# Mutating a minibinder against an RloB domain-containing protein

The target was an RloB domain-containing protein from Mycetocola tolaasinivorans.

Target sequence: MSPRRAPRDADDALRRGVDRRPVRATFRVYVEGRVTEVAYIDALRQAAHLASSTSVRVMIGESGAVPLALVEAARRDRHRIRGGVDQFWCVFDVESPLRHPHLRRAIALAEANDIRVAVSNPCFELWLILHHRDHGAHLSTREAVRIRRQLDGAGGKGLNPDTYMRSRDDAVKRAHTLRRRHQSNGTVFPEDNPGSSVDRFVVALSEAGWA

Starting binder: MSEEDKEEIDRLEDEAFEEEDEFVKRVKKLAAQIIKNPEEEEEQEAQYLKERREYKKKIAEIDEKIDEVYRRS

Backbone model:
């Protein structure tokens, strides 16, 4: 009987294997914390971990936090945490009919601190709708919430993470279509309703780890 | 889903739209006050954030009631 490594046994090999599995990429994402948003991002986190050993830490903003406050929290953490995080992200909404305050300042602060943003206009539910179908008409926040419920709620179903994970590529394509339409029309942030850049966060997670 | 459940969802959605309309009216009044009295902008921004938090709390409570109707259907 020869040990696989001196002086290895089954217990040593198990401890070494568990202790030495690398995390390929580490993401820290700051979110407003609405239930559907957290449920979707947790599904992405689990998929990214399994597929590429990517670690995603979700940070929930204080109740009622606006986008600028979320970005400021991410900036403070980026400066305090010396290494160990590959990408910082903030996820927030434009909202409609009444926009969040200081949206342009939030974008500028994020850019100045190498913090990426995933913005949905009017809200995250627009990104969820794109998993089911195209939607090109102007949309209020309340309308988006209602449509998303109707799409998930027929027959008593709530948000099903597996359904959304299987449709991610379709949602990415549909978000791209909306972005190109706005570009063609000369419509820019924050007037780009409907739209979402959550596709960029999803792609960043899928490209991490083994790239 | 029962007809009673559909009617309950409709009432709750109407309540949510009414809360949104009231919130928008209050914010428009605050925005007008900032234009008239720029020196009070800091106090008026604090009031806006307070109004927004209260509005979001009410909406979250209504949304939870709607979600519960869908879950039991």
């Amino acid at each position: 009987m020869s040990p696989r490594r001196a002086p290895r046994d089954a217990d040593d090999a198990l401890r070494r294997g568990v202790d030495r599995r690398p995390v390929r990429a580490t993401f820290r994402v700051y979110v407003e914390g609405r239930v559907t948003e957290v449920a979707y991002i947790d599904a992405l986190r689990q998929a990214a971990h399994l597929a590429s050993s990517t670690s995603v830490r979700v940070m929930i903003g204080e109740s009622g936090a606006v986008p600028l406050a979320l970005v400021e929290a991410a900036r403070r953490d980026r400066h305090r945490i010396r290494g160990g995080v590959d990408q910082f992200w903030c996820v927030f909404d434009v909202e409609s009919p009444l926009r969040h305050p200081h949206l342009r300042r939030a974008i500028a602060l994020a850019e100045a601190n190498d913090i990426r943003v995933a913005v949905s206009n009017p809200c995250f539910e627009l990104w969820l709708i794109l998993h089911h179908r195209d939607h090109g008409a102007h949309l209020s926040t309340r309308e988006a919430v209602r449509i998303r419920r109707q799409l998930d709620g027929a027959g008593g179903k709530g948000l099903n993470p597996d359904t959304y994970m299987r449709s991610r590529d379709d949602a990415v394509k549909r978000a791209h279509t909306l972005r190109r339409r706005h570009q063609s029309n000369g419509t820019v942030f924050p007037e780009d309703n409907p739209g979402s850049s959550v596709d960029r966060f999803v792609v960043a997670l899928s490209e991490a780890g083994w790239a | 889903m029962s007809e009673e459940d559909k009617e309950e969802i409709d009432r709750l959605e109407d309540e949510a739209f009414e809360e949104e309309d009231e919130f928008v009216k209050r914010v428009k009044k605050l925005a007008a006050q900032i234009i008239k009295n720029p020196e009070e902008e800091e106090e008026q921004e604090a009031q806006y954030l307070k109004e927004r938090r209260e509005y979001k709390k009410k909406i979250a409570e209504i949304d939870e009631k709607i979600d519960e109707v869908y879950r039991r259907s």

All structures and binding outcomes here were predicted by computation, and none was measured.

## 1. Lys28 to Phe

Mutating binder Lys28 to Phe made predicted binding much weaker. The lysine, on the first helix, had no stable contact with the target, yet the variant could not be placed reliably against it. The contacts did not explain this loss, and the starting design remained the running best.

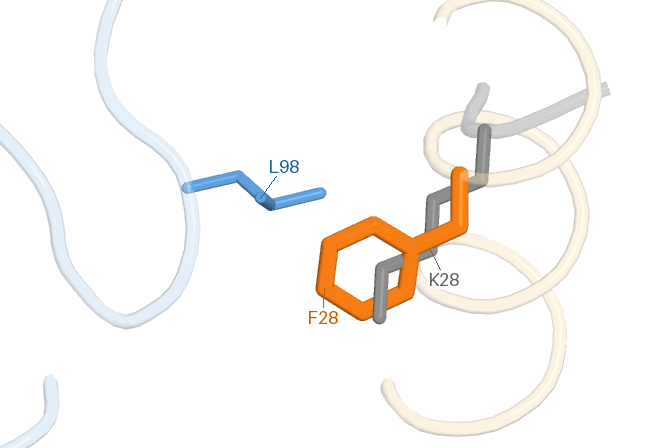
Lys28 to Phe near target Leu98, with the old side chain gray, the new one orange and the target blue. Each close-up shows one of several predicted models, with close polar atoms joined by dashes; the description keeps to bonds found in a majority of the models.

## 2. Glu13 to Lys and Lys56 to Trp

With Glu13 to Lys and Lys56 to Trp, computed binding went down sharply. Glu13 on the first helix had formed salt bridges with target Arg142 and Arg149, while Lys56 on the second had paired with target Glu95. The variant had no convincing binding mode. Lost salt bridges and a positive charge facing the arginines were plausible causes, though neither mutation was tested alone.

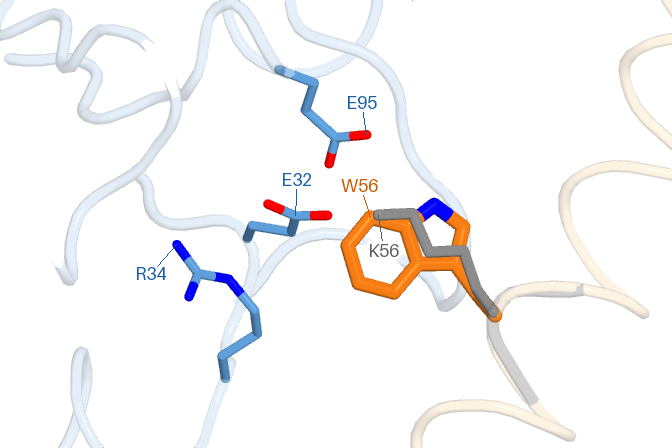
Lys56 to Trp, overlaid on the earlier pose, with target Glu32, Arg34 and Glu95.

## 3. Glu13 to Leu and Leu49 to Tyr

Combining Glu13 to Leu with Leu49 to Tyr was predicted to impair binding severely. No dependable complex emerged. Leucine could not replace the glutamate's salt bridges to target Arg142 and Arg149, so simply removing the acid may have been costly. The larger tyrosine, where Leu49 had only grazed target Val66, could also have contributed.

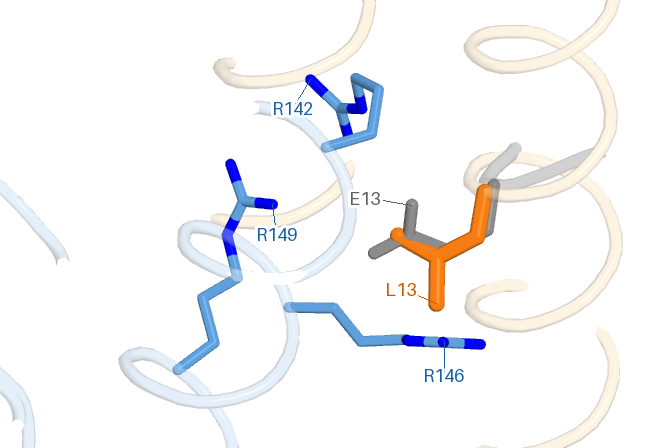
Glu13 to Leu, superimposed on the earlier pose, with target Arg142, Arg146 and Arg149.

## 4. Phe17 to Glu and Asp63 to Gln

Predicted affinity was far lower after Phe17 to Glu and Asp63 to Gln. Phe17 had rested against target Arg142, and Asp63 had paired with target Arg142 and Arg149 from the second helix. The variant's position was uncertain. An aromatic ring can shelter an arginine side chain, and the new acid apparently could not make up for losing both that ring and a well-placed aspartate.

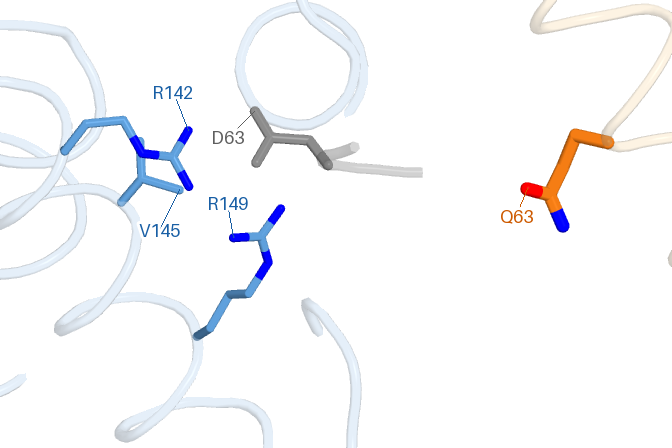
Asp63 to Gln, laid onto the earlier pose, with target Arg142, Val145 and Arg149.

## 5. Arg52 to Lys

Changing Arg52 to Lys greatly reduced predicted binding. From the second helix, the arginine had hydrogen-bonded to the target's Gly64 backbone and His100, and lain against target Val66 and His100. Lysine kept the charge but gave no reliable complex, suggesting that a broad, flat, hydrogen-bonding group suited these target loops better than a small charged tip.

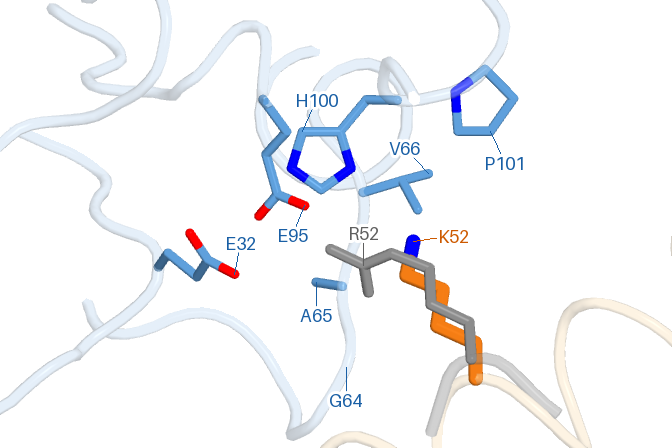
Arg52 to Lys, overlaid on the earlier pose, with target Gly64, Val66 and His100.

## 6. Val27 to Gly and Ala31 to Leu

Together, Val27 to Gly and Ala31 to Leu were predicted to improve binding. Val27 had packed against target Leu98, which the glycine only brushed. Leu31 also reached that residue lightly, whereas the alanine had made no lasting contact. Elsewhere, binder Val24 gained packing against target Pro97, and binder Asp63 lost a backbone hydrogen bond with target Arg149.

Redistributing bulk along the first helix may have seated it better on the target's nonpolar loop residues. The two effects could not be separated, and both mutations entered the running best.

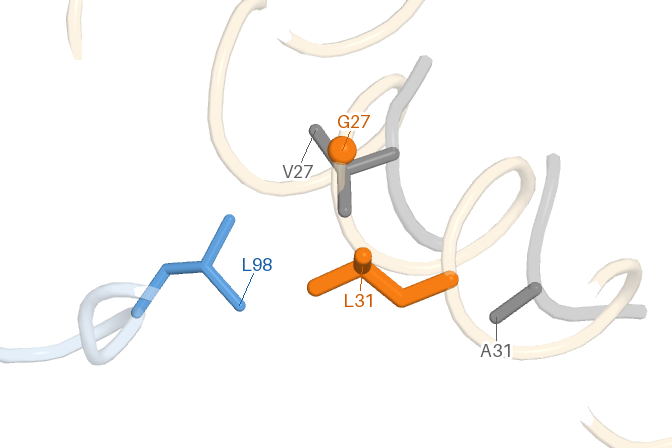
Val27 to Gly and Ala31 to Leu beside target Leu98.

## 7. Val24 to Phe

Val24 to Phe sent computed binding steeply down. The valine had fitted against target Pro97 and Leu98, and with phenylalanine the binder found no trustworthy placement. Both side chains are hydrophobic, so size was the likelier problem: the ring may have crowded a spot where helix and loop already met closely.

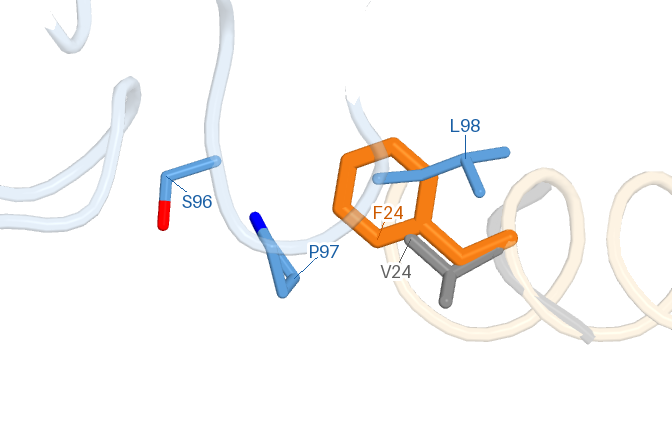
Val24 to Phe, superimposed on the earlier pose, with target Ser96, Pro97 and Leu98.

## 8. Arg52 to Tyr

With Arg52 to Tyr, predicted binding was stronger. In the running best, the arginine had made salt bridges to target Glu32 and Glu95 alongside its earlier loop contacts. Tyrosine hydrogen-bonded to target Glu32 and lay against Gly64, Val66 and His100, while binder Lys56 lost its bridge to target Glu95.

A positive charge was therefore dispensable here, probably because a flat ring with a polar tip supplied both packing and hydrogen bonding. This variant became the running best.

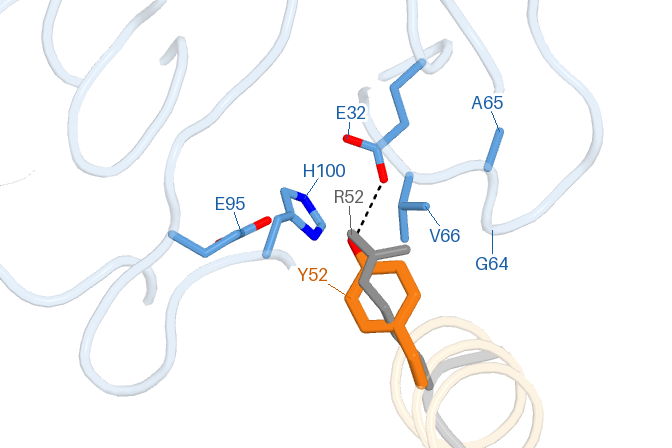
Arg52 to Tyr among target Glu32, Gly64, Val66, Glu95 and His100.

## 9. Asp5 to Asn, Val24 to Ala, Glu40 to Leu and Tyr52 to Arg

Asp5 to Asn, Val24 to Ala, Glu40 to Leu and Tyr52 to Arg jointly gave higher predicted affinity. The restored arginine bridged to target Glu32 and Glu95 and hydrogen-bonded to the Gly64 backbone. Ala24 touched target Pro97 and Leu98 more lightly than valine had, and positions 5 and 40 made no steady contact before or after. Binder Glu20 gained a hydrogen bond to target Ser140 and binder Leu31 settled against target Pro101, while binder Leu49 eased off target Val66.

The smaller alanine may have let the first helix adjust, but no single mutation could be credited, nor was arginine shown to beat tyrosine. All four were carried into the running best.

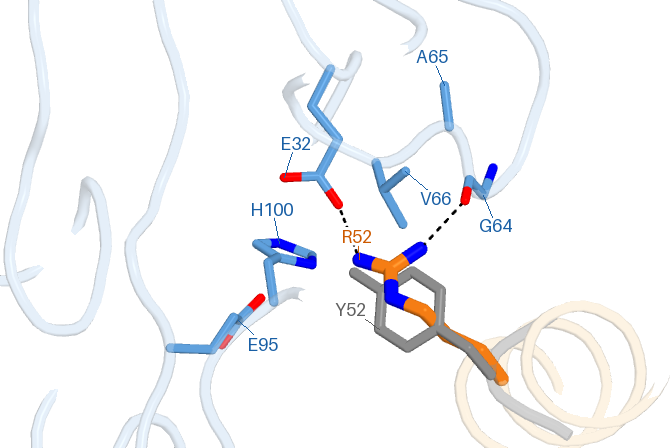
Tyr52 to Arg with target Glu32, Gly64, Glu95 and His100.

## 10. Phe17 to Thr and Glu45 to Leu

Phe17 to Thr with Glu45 to Leu reduced predicted binding. The phenylalanine had covered target Arg142 and Glu143, whereas threonine only skimmed Arg142 and Arg146. Leu45 traded a hydrogen bond to target His102 for packing against Pro101 and His102, and binder Leu31 lost its own Pro101 packing. New contacts, including a salt bridge from binder Asp14 to target Arg146, apparently did not repay these losses.

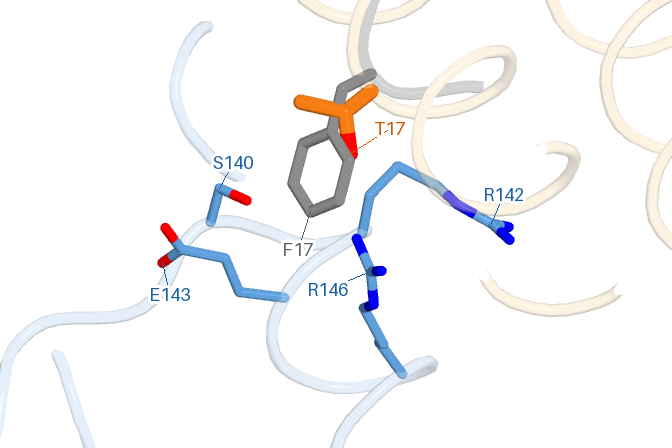
Phe17 to Thr near target Ser140, Arg142, Glu143 and Arg146.

## 11. Arg52 to His

After Arg52 to His, predicted binding was essentially unchanged. Histidine gave up both salt bridges but kept the hydrogen bond to the target's Gly64 backbone and packed against Gly64 and His100. Binder Lys56 regained its bridge to target Glu95, which may have helped compensate. This fitted a preference for flat, polar groups at position 52, and the running best kept arginine.

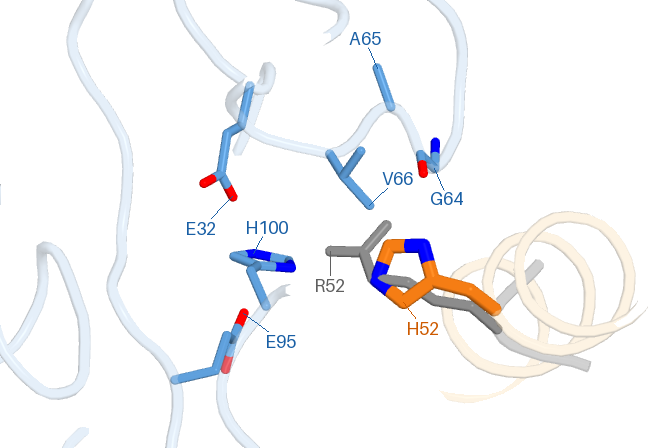
Arg52 to His with target Glu32, Gly64, Glu95 and His100.

## 12. Glu20 to Lys and Leu49 to Phe

The pair Glu20 to Lys and Leu49 to Phe left predicted binding far weaker. Glu20 had hydrogen-bonded to target Ser140 and the Arg142 backbone while resting against Pro97 and Arg142. No credible complex remained. Lysine's charged amine cannot accept hydrogen bonds, which offered one explanation, although added bulk at position 49, beside target Val66, was another.

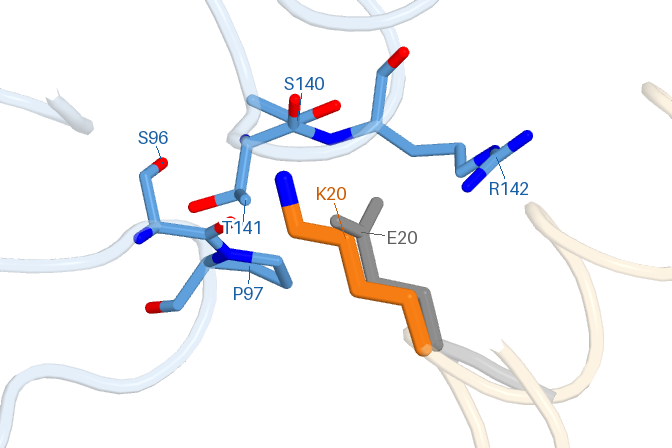
Glu20 to Lys, laid onto the earlier pose, with target Pro97, Ser140 and Arg142.

## 13. Tyr70 to Asn

Tyr70 to Asn lowered predicted affinity. Near the end of the second helix, the tyrosine had leaned on target Arg149, whereas asparagine made no consistent contact. The short amide probably lacked the reach and surface to cover the arginine. Renewed packing between binder Leu49 and target Val66 did not offset the loss.

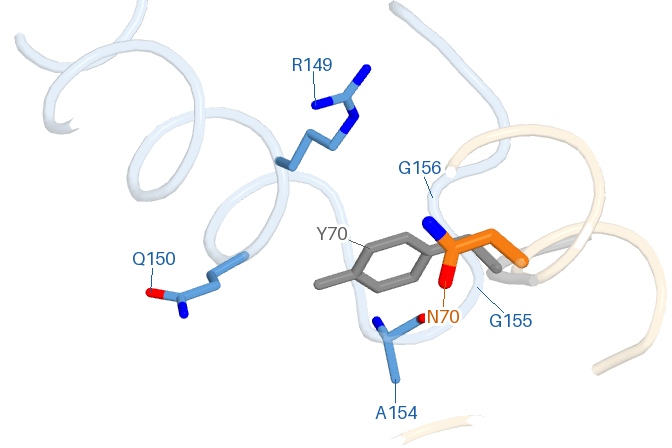
Tyr70 to Asn beside target Arg149, Gln150 and Ala154.

## 14. Phe17 to Leu, Ala24 to Phe, Ile66 to Leu and Arg71 to Leu

Computed binding went far down with Phe17 to Leu, Ala24 to Phe, Ile66 to Leu and Arg71 to Leu. Leu17 kept contact with target Arg142 but not Glu143, Leu66 still met target Arg149, and position 71 stayed off the interface. Phe24 pressed against target Pro97 and Leu98, while binder Leu31 lost its packing with target Pro101. These modest shifts did not clearly explain the drop, though Phe24 was a suspect given its earlier result alone.

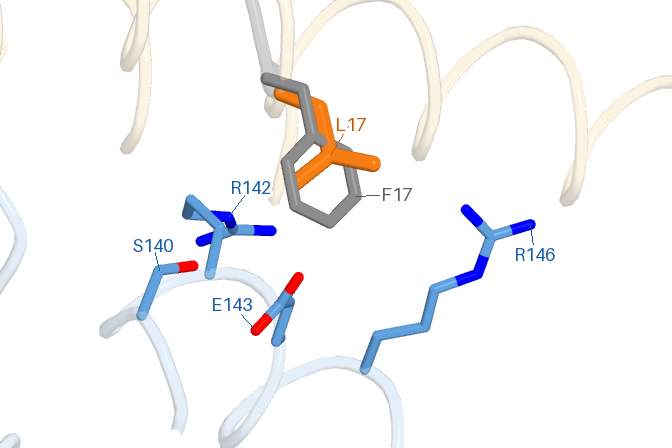
Phe17 to Leu with target Ser140, Arg142, Glu143 and Arg146.

## 15. Arg52 to Gln and Arg53 to Asn

Arg52 to Gln plus Arg53 to Asn was predicted to impair binding greatly. Glutamine hydrogen-bonded to target His100 but lost the links to Glu32, Glu95 and the Gly64 backbone. Position 53 merely moved its faint contact from target Ser63 to Gly64. Position 52 seemed the likelier cause, since glutamine offered neither salt bridges nor a ring's packing, but its effect was not isolated.

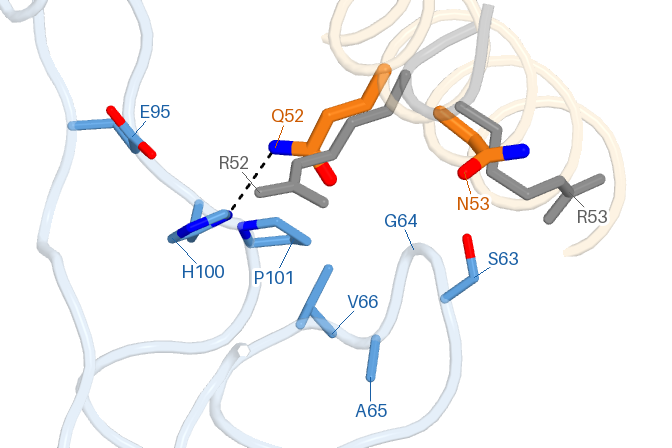
Arg52 to Gln and Arg53 to Asn near target Ser63, Gly64, Glu95 and His100.

## 16. Ala16 to Gly, Tyr48 to Phe, Arg53 to Pro and Tyr70 to Phe

A variant carrying Ala16 to Gly, Tyr48 to Phe, Arg53 to Pro and Tyr70 to Phe had much lower predicted affinity. Binder Ala16, Tyr48 and Tyr70 had packed against target Arg142, Pro101 and Arg149, respectively, and the variant had no well-defined placement. Both aromatic rings were retained, so suspicion fell more on proline and glycine, which tend to destabilize helices.

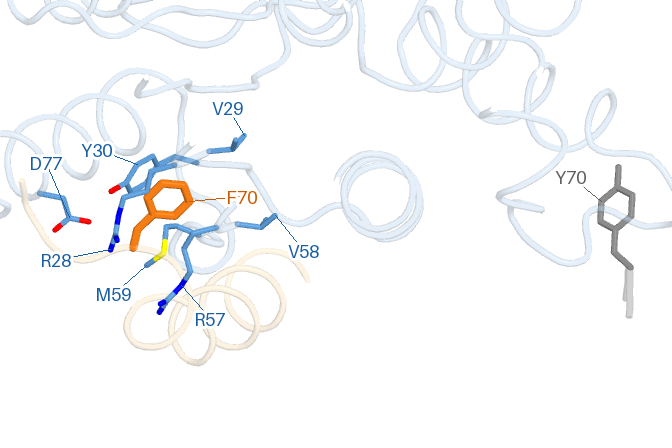
Tyr70 to Phe, overlaid on the earlier pose, with target Arg28, Tyr30, Arg57 and Met59.

## 17. Leu31 to Pro, Glu41 to Asp, Glu45 to Arg and Tyr70 to His

Predicted binding was reduced by Leu31 to Pro, Glu41 to Asp, Glu45 to Arg and Tyr70 to His. Pro31 lost contact with target Pro101 and Arg45 lost the hydrogen bond to target His102, although Asp41 gained a salt bridge to target Arg105. His70 left target Arg149 for Ala154 and Gly155, and binder Glu13 and Ile66 also lost their hold on that arginine. Either this loosening or proline's strain on the helix could have outweighed the new contacts.

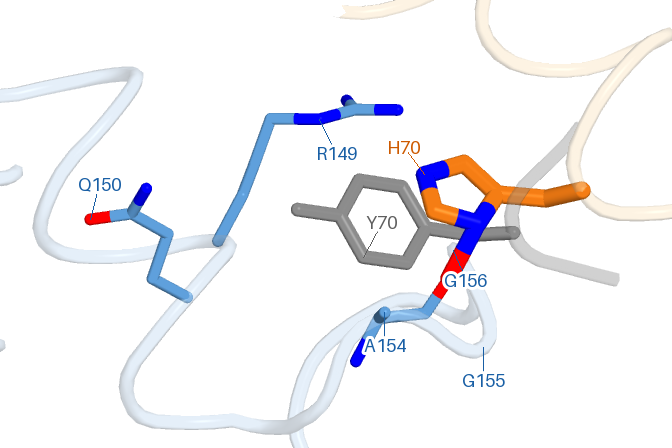
Tyr70 to His with target Arg149, Ala154 and Gly155.

## 18. Glu13 to Trp and Asp67 to Leu

With Glu13 to Trp and Asp67 to Leu, predicted binding was much weaker. Both acids had formed salt bridges with target Arg149, and Glu13 also with target Arg142. Neither replacement kept a stable contact, and the binder adopted a different pose, suggesting that these charge pairs had helped set its orientation.

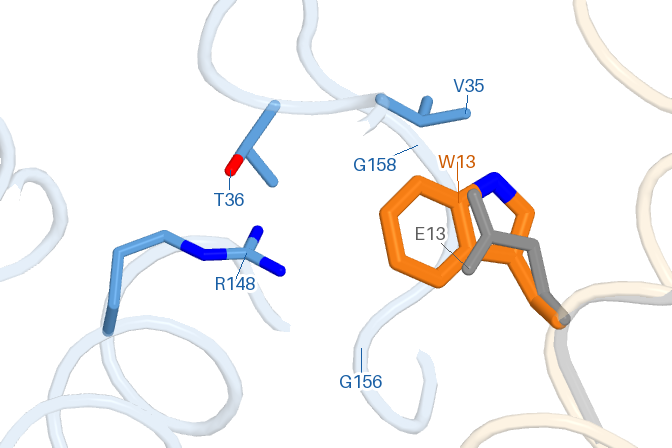
Glu13 to Trp, with the old binder laid onto the new pose, near target Val35, Thr36 and Arg148.

## The best design and what the target wants

Variant 9 was the best overall, with far stronger predicted binding than the start. Its net mutations were Asp5 to Asn, Val24 to Ala, Val27 to Gly, Ala31 to Leu and Glu40 to Leu.

Final binder: MSEENKEEIDRLEDEAFEEEDEFAKRGKKLLAQIIKNPELEEEQEAQYLKERREYKKKIAEIDEKIDEVYRRS

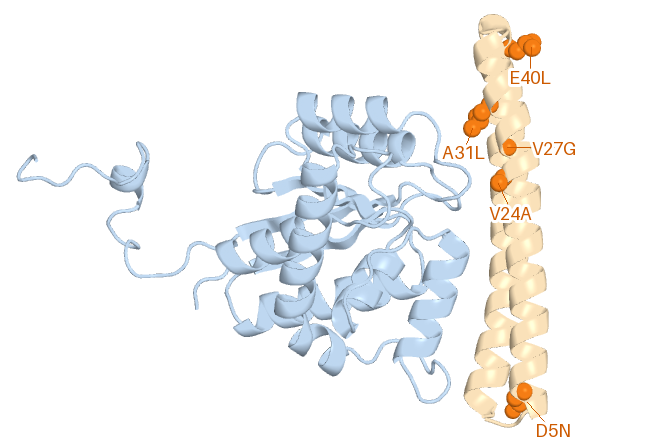
The whole final complex, with the target pale blue, the binder pale orange and side chains that differ from the start as orange spheres.

The predictions favored surrounding target Arg142 and Arg149 with acids at binder positions 13, 63 and 67, backed by packing from Phe17, Ile66 and Tyr70. Binder Glu20 and Glu45 supplied hydrogen bonds to target Ser140 and His102. Apart from Tyr70, these residues were changed only in combinations, so their individual importance remained uncertain.

Along the target loop from Pro97 to Pro101, the favored arrangement had small residues at binder positions 24 and 27, with Leu31 and Tyr48 providing packing. Binder position 52 did best with arginine, tyrosine or histidine, each able to lay a flat, hydrogen-bonding group near target Gly64.

The predictions argued against lysine at binder position 52, phenylalanine at 24 or 28, and asparagine at 70. Less directly, they also disfavored removing the interface acids or putting proline into either helix.